The target is a type II toxin-antitoxin system RelE/ParE family toxin from Candidatus Micrarchaeota.

Target sequence: MSNSNLSIFEIKQVDEIEKDFKKIHVQGFGEDFERFLKALPGMLEEKEFYRYQGFVEISGLGKVVGNVYKARKVHCKSLHCKDKFRVIFQVFNKKVRVIEVYYKGNRENEDRQRILKYCQTPP

Starting nanobody sequence: QVQLQESGGGLVQAGGSLRLSCAKSGRTSSIQVMGWFRQAPGKEREFVAAITLLAGETNYADSVKGRFTILRDKGMNTAYLQMNSLEPEDTAVYYCAATSIFSFRRENFEFWGQGTQVTVSS

Computed backbone of the complex, before any changes:
């Protein structure tokens, strides 16, 4: 993280993220994920640009605090083709909670039960 | 909750080397960054070095660059501070710190060890 991380966003992650990474058998993905986290505050401050950065808001969740997004364009230098990672995160009051990381080749959709477990409280 | 245990402090002569270790235990799976701070008598606690547990990205205070190296083990439970070319000005209590926040900023470190004394004699 560089000095440009004067970011007003605090980025945390849930306990299950450790297990999510154990399921991802792609060398170098840790660096790609951290690169995404470093870029995330800037992307979130560009309100119109978040729609063009591959973020999709997840709706139909009932009572959640803030907004829950799926990032579909995680920059991944270790992958060359259609295989893509998804990052699910909650945003509220300049705080981010990363809920899930998964490889789309392993599964199609996010874990909605985990989202509901965490996202009824602020990050 | 999160416990941090430092070890490896002691007395060493100027020019010498010392390796500090910090093991995290308890409910630690959300911890993203570990680091080291130090506090000399009469001075404020200052940042020394930090490392991200997932990718191993590091950050160092200017005063220790080239002399100190922060490392973590592959299990992501222990951080180390290899201190080479020690100077009397490095004398301080060294504190291990950890955070669930993806940041190297001092204000964001949430958990602290009790500290280990490093004394560098001339």
């Amino acid at each position: 993280m560089s000095n440009s991380n004067l970011s007003i966003f605090e980025i945390k992650q849930v306990d299950e993220i450790e297990k999510d990474f154990k399921k991802i058998h792609v060398q170098g993905f840790g660096e790609d994920f951290e690169r995404f986290l470093k870029a995330l505050p800037g992307m979130l401050e560009e309100k119109e640009f978040y729609r063009y950065q591959g973020f999709v808001e997840i709706s139909g969740l009932g009572k959640v605090v803030g907004n829950v997004y799926k990032a579909r364009k995680v920059h991944c230098k270790s992958l060359h083709c259609k295989d893509k990672f998804r990052v699910i995160f909650q945003v509220f009051n300049k705080k981010v909670r990363v809920i899930e990381v998964y490889y789309k080749g392993n599964r199609e959709n996010e874990d909605r039960q985990r989202i509901l477990k965490y996202c009824q409280t602020p990050p | 909750q999160v416990q941090l245990q430092e070890s490896g402090g002691g007395l060493v002569q100027a020019g010498g080397s010392l390796r500090l270790s910090c093991a995290k235990s308890g409910r630690t799976s959300s911890i993203q960054v570990m680091g080291w701070f130090r506090q000399a008598p009469g001075k404020e606690r200052e940042f020394v070095a930090a490392i991200t547990l997932l990718a191993g990205e590091t950050n160092y205070a200017d005063s220790v660059k080239g002399r100190f190296t922060i490392l973590r083990d592959k299990g992501m439970n222990t951080a180390y501070l290899q201190m080479n070319s020690l100077e009397p000005e490095d004398t301080a209590v060294y504190y291990c710190a950890a955070t669930s926040i993806f940041s190297f900023r001092r204000e964001n470190f949430e958990f602290w060890g009790q500290g280990t004394q490093v004394t560098v004699s001339s």

Every structure and outcome here is computed, and none rests on a binding measurement.

What happens when the starting binder takes Q32D in CDR1 and E57D in CDR2?

Prediction: Computed affinity decreases sharply, so the starting sequence remains the working design. Binder Q32 hydrogen-bonds to the backbone of target I11 and rests against Q13, and the shorter aspartate does neither. D57 keeps the salt bridge to target K38 but loses a hydrogen bond to the M1 backbone. The whole pose shifts as well.

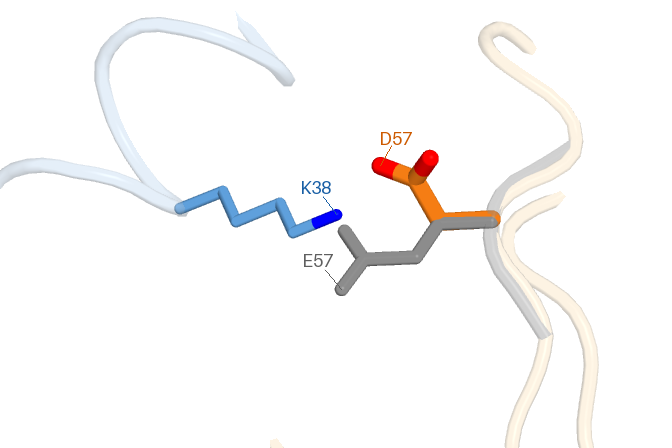
E57D beside target K38, with the old binder laid onto the new pose, the old side chain gray, the new one orange and the target blue. These views use one predicted model apiece and draw its polar contacts as dashes; some don't hold up in repeat predictions, and the text doesn't count them.

How does the binder fare with L54R and A55G, neighbors in CDR2?

Prediction: Modelled affinity increases, and this candidate becomes the working design. Like the leucine, R54 lies against target F21, G30 and F33, and it adds a backbone hydrogen bond to E34. G55 gives up alanine's packing against target E31 and E34 but keeps its own backbone bond to E34. Glycine's flexibility may help the loop settle around that carboxylate, though the two mutations cannot be judged separately.

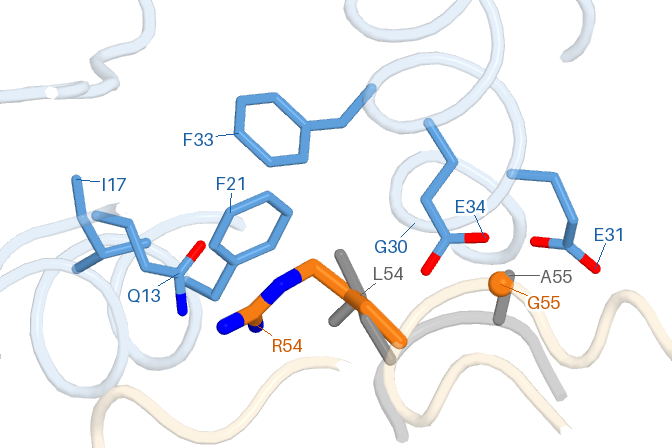
L54R and A55G with target F21, G30, E31, F33 and E34.

What do two tyrosines in CDR1, S29Y and S30Y, do?

Prediction: They bring a large decrease in expected affinity. Y29 still touches target E18, but serine's hydrogen bond and packing with D15 disappear. Binder position 30 only grazes the target before and after, so the rings seem to add bulk without finding a useful place to sit.

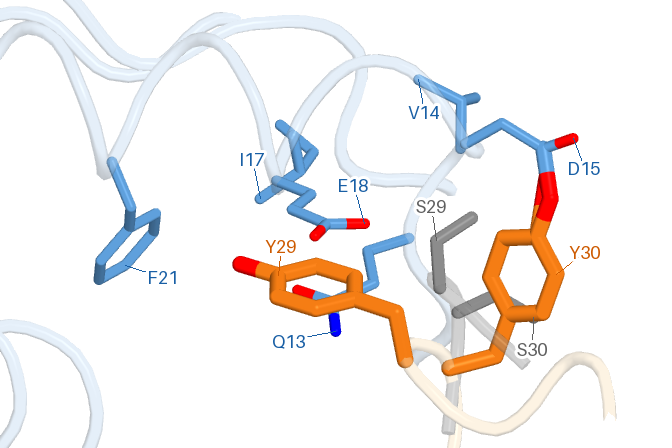
S29Y and S30Y near target Q13, D15 and E18.

What if CDR3 trades rings for leucines, with F102L and F104L?

Prediction: Affinity is predicted to decrease. L102 preserves the backbone pairing with target I11 and the packing against I11, E34, L37 and K38. However, both mutated positions lose touch with target M1, and binder R54 loses its backbone bond to E34. Leucine may cover this surface less fully than phenylalanine.

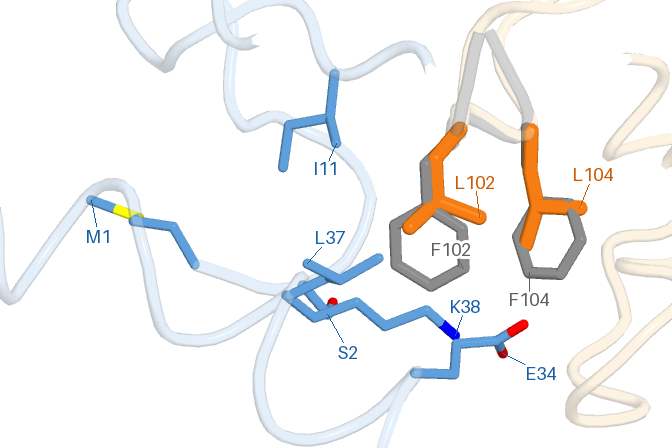
F102L and F104L with target M1, I11, E34, L37 and K38.

What comes of G55R in CDR2 together with R105T in CDR3?

Prediction: Computed affinity decreases steeply. R55 retains the backbone bond to target E34 and adds packing against E31, E34 and R35, but its positive charge now sits near that of R35. Repulsion may outweigh the extra contact. Binder position 105 loses only a glancing touch on target S7.

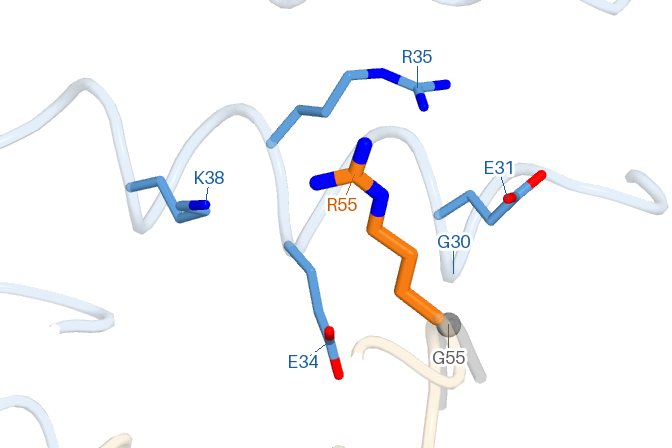
G55R among target E31, E34 and R35.

And if G55R is paired with S29L in CDR1?

Prediction: The decrease in modelled affinity is again large. This candidate has no reliable pose, so its contacts are unknown. Leucine cannot reproduce the side-chain hydrogen bond from binder S29 to target D15, and the recurrence of G55R casts suspicion on that arginine.

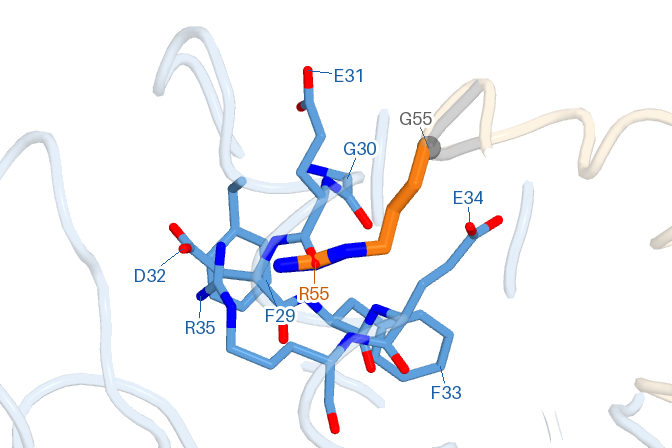
G55R laid onto the working design's pose, near target E31, E34 and R35.

What is the effect of L53F in CDR2 and E110Q in CDR3?

Prediction: Expected affinity decreases. Binder L53 hardly meets the target, whereas F53 leans on target E18 and bonds to E34 through its backbone. Binder R54 gains a salt bridge to E18, and G56 a backbone bond to E34. Meanwhile binder S29 loses its hold on target D15 and E18, and position 110 its faint contact with K12. The gains in CDR2 apparently do not repay the losses elsewhere.

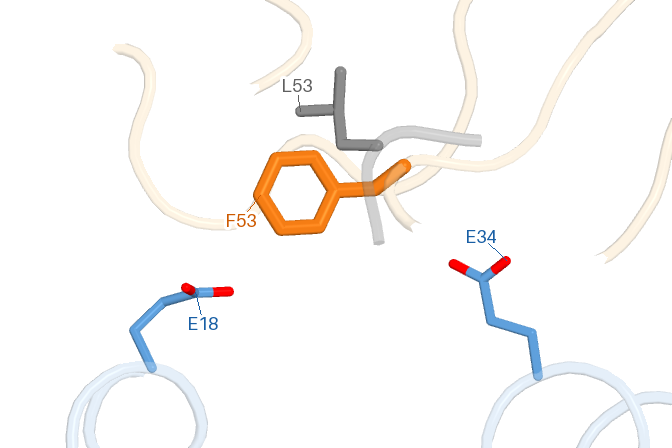
L53F with target E18 and E34.

How do S29A in CDR1 and E57M in CDR2 change things?

Prediction: An increase in computed affinity carries both mutations into the working design. A29 still nestles against target D15 and E18, without serine's hydrogen bond. Binder E57 has a salt bridge to target K38 and a hydrogen bond to the M1 backbone, but lies close to the like-charged E34. Methionine replaces these with packing against E34 and K38, and relief from repulsion plausibly contributes to the gain.

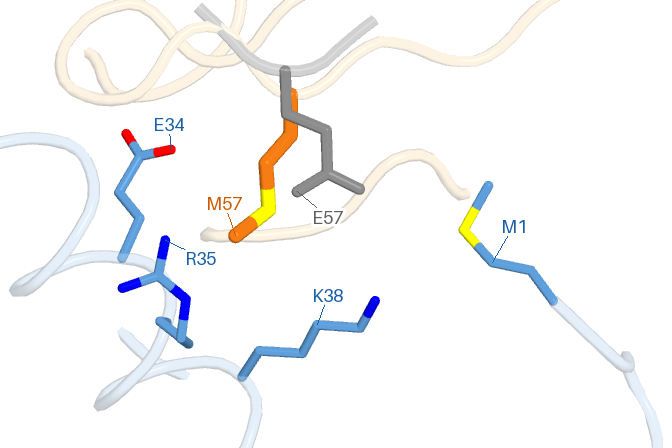
E57M with target M1, E34, R35 and K38.

What follows from N59K in CDR2 and F104T in CDR3?

Prediction: Modelled affinity decreases greatly, and no dependable pose emerges. Neither binder residue has a consistent target contact in the working design, so the contacts do not explain this result.

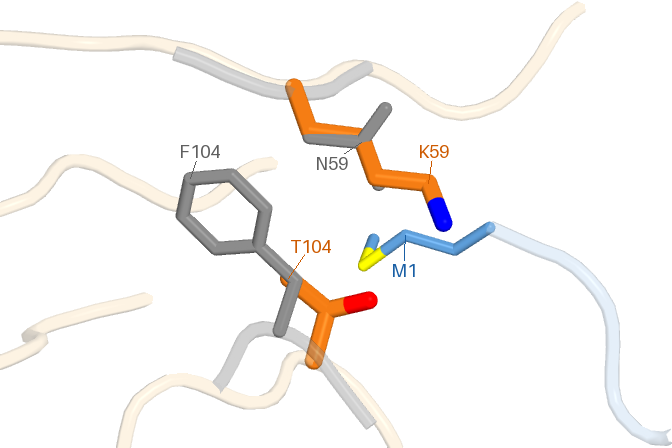
F104T and N59K laid onto the working design's pose, with target M1.

What if A29S restores the CDR1 serine while I101V trims a CDR3 side chain?

Prediction: Expected affinity is essentially unchanged, and the working design stays as it is. S29 regains its hydrogen bond to target D15, and V101 covers target E10 and K12 as isoleucine does. This hints that E57M matters more than S29A in the earlier gain, although I101V could mask a difference.

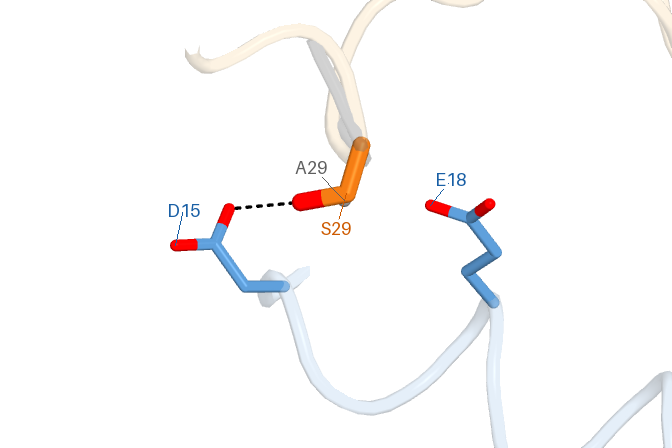
A29S beside target D15 and E18.

How does CDR2 respond to R54L and G55V?

Prediction: There is a large decrease in computed affinity. L54 lies against target F21, G30 and E34 but leaves F33, while V55 touches G30, E31 and E34. Both positions lose their backbone hydrogen bonds to E34. Branched valine may disfavor the loop shape those bonds require, and a salt bridge gained between binder E110 and target K12 does not make up the difference.

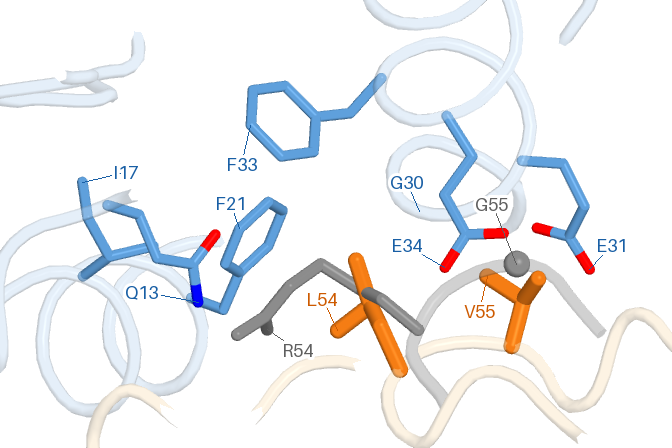
R54L and G55V with target F21, G30, E31, F33 and E34.

What about G55Y in CDR2 with S100D in CDR3?

Prediction: Affinity is expected to decrease sharply. Y55 keeps the backbone bond to target E34, adds packing on E31 and E34, and hydrogen-bonds to E31. D100 presses against target K12, which serine only brushes. These added contacts do not account for the loss; loop strain or the cost of shielding aspartate from water might.

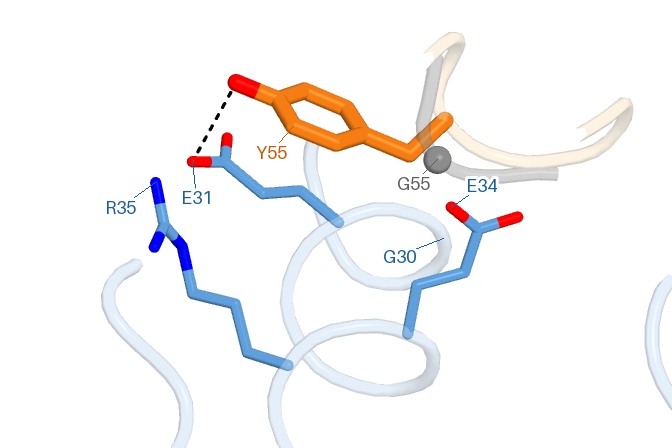
G55Y near target G30, E31, E34 and R35.

What do R54K in CDR2 and F104Y in CDR3 bring?

Prediction: Modelled affinity decreases steeply, and the binder cannot be placed with confidence. Lysine preserves the charge of binder R54 but lacks its flat guanidinium group, which may suit the patch around target F21 and F33. Binder F104 has no stable contact to lose, yet its mutation could still contribute.

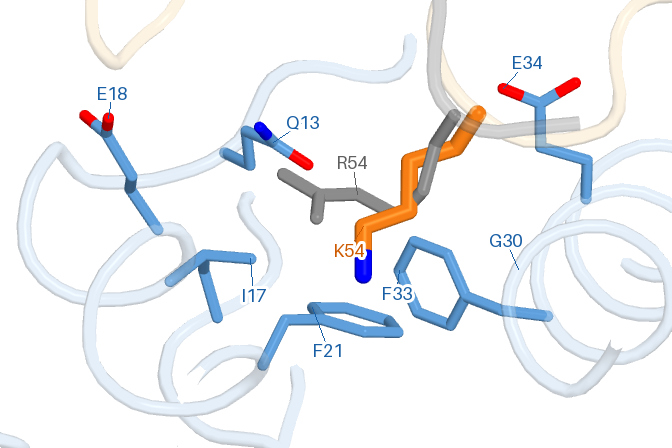
R54K laid onto the working design's pose, near target F21, G30, F33 and E34.

What happens with two added positive charges, G55K in CDR2 and F104R in CDR3?

Prediction: The candidate shows a large decrease in computed affinity and has no trustworthy pose. In place of glycine, K55 might meet repulsion from target R35, as proposed for arginine. Since candidates with neutral valine and tyrosine there also fare poorly, size or backbone shape is the more general explanation.

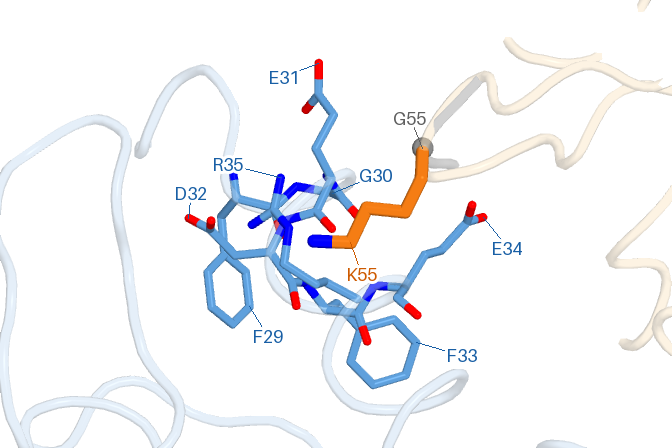
G55K laid onto the working design's pose, near target E31, E34 and R35.

Where do S30Q in CDR1 and T52R in CDR2 lead?

Prediction: Expected affinity decreases greatly, with the pose left uncertain. Binder S30 is peripheral, but T52 both touches and hydrogen-bonds to target E34. Arginine may be too long for that spot despite its complementary charge.

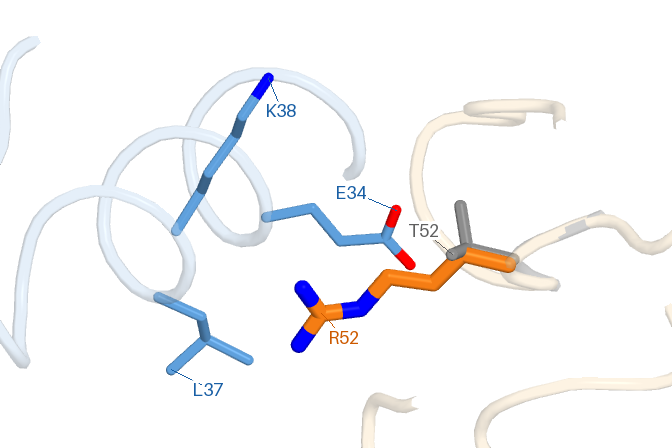
T52R laid onto the working design's pose, with target E34, L37 and K38.

How do the hydrophobic mutations Q32L in CDR1 and S100V in CDR3 perform?

Prediction: Computed affinity holds about level, and neither mutation is kept. L32 loses the hydrogen bond to the target I11 backbone but lies against K12 and Q13. V100 makes fuller contact with K12 than serine does, and binder A29 gains a backbone bond to target Q13. The new contacts may offset the lost bond.

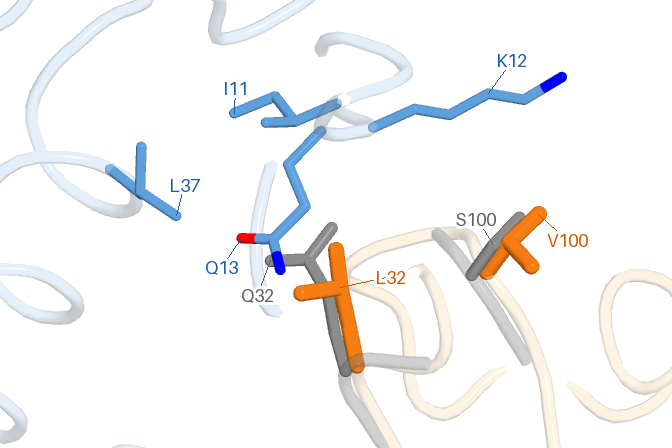
Q32L and S100V with target I11, K12, Q13 and L37.

What results from T52Q in CDR2 alongside I101V in CDR3?

Prediction: Modelled affinity decreases sharply, and no convincing pose is found. Because I101V is tolerated alongside A29S, T52Q is the likelier cause. Glutamine can form hydrogen bonds but, like arginine, may not fit where compact threonine meets target E34.

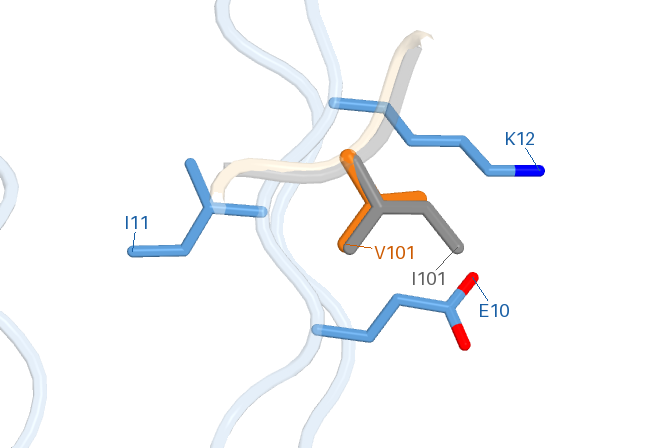
I101V laid onto the working design's pose, with target E10, I11 and K12.

The best design overall carries S29A, L54R, A55G and E57M. Its predicted affinity is far higher than that of the starting nanobody, and its interface is modelled with confidence.

Final sequence: QVQLQESGGGLVQAGGSLRLSCAKSGRTASIQVMGWFRQAPGKEREFVAAITLRGGMTNYADSVKGRFTILRDKGMNTAYLQMNSLEPEDTAVYYCAATSIFSFRRENFEFWGQGTQVTVSS

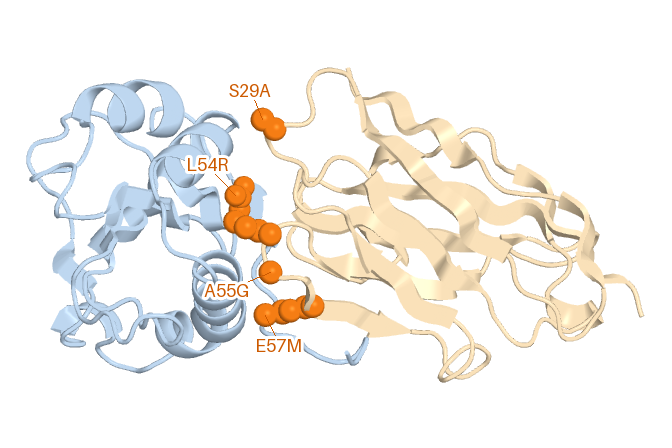
The final complex, with the target pale blue, the binder pale orange and the side chains that differ from the start as orange spheres.

Against this target, the predictions favor a CDR2 that gathers around target E34. That means a compact hydrogen-bonding threonine at binder position 52, arginine at 54 against target F21, G30 and F33, and glycine at 55, with the backbones of both 54 and 55 bonding to E34. At binder position 57, they favor neutral methionine over an acidic side chain beside target E34 and K38.

In CDR3, they favor aromatic F102, which pairs with the backbone of target I11 and covers E34, L37 and K38, and a branched hydrophobic residue at 101 over target E10 and K12. In CDR1, a small alanine or serine suits position 29 beside target D15 and E18. Glutamine serves at binder position 32, with leucine tolerated in the company of S100V.

The predictions discourage bulk at binder positions 29 and 55, long side chains at 52 and aspartate at 32, and suggest caution in replacing R54 or F104. Each of these preferences is inferred from paired mutations. Extra contacts alone are a poor guide here, since several candidates gain them while predicted affinity decreases.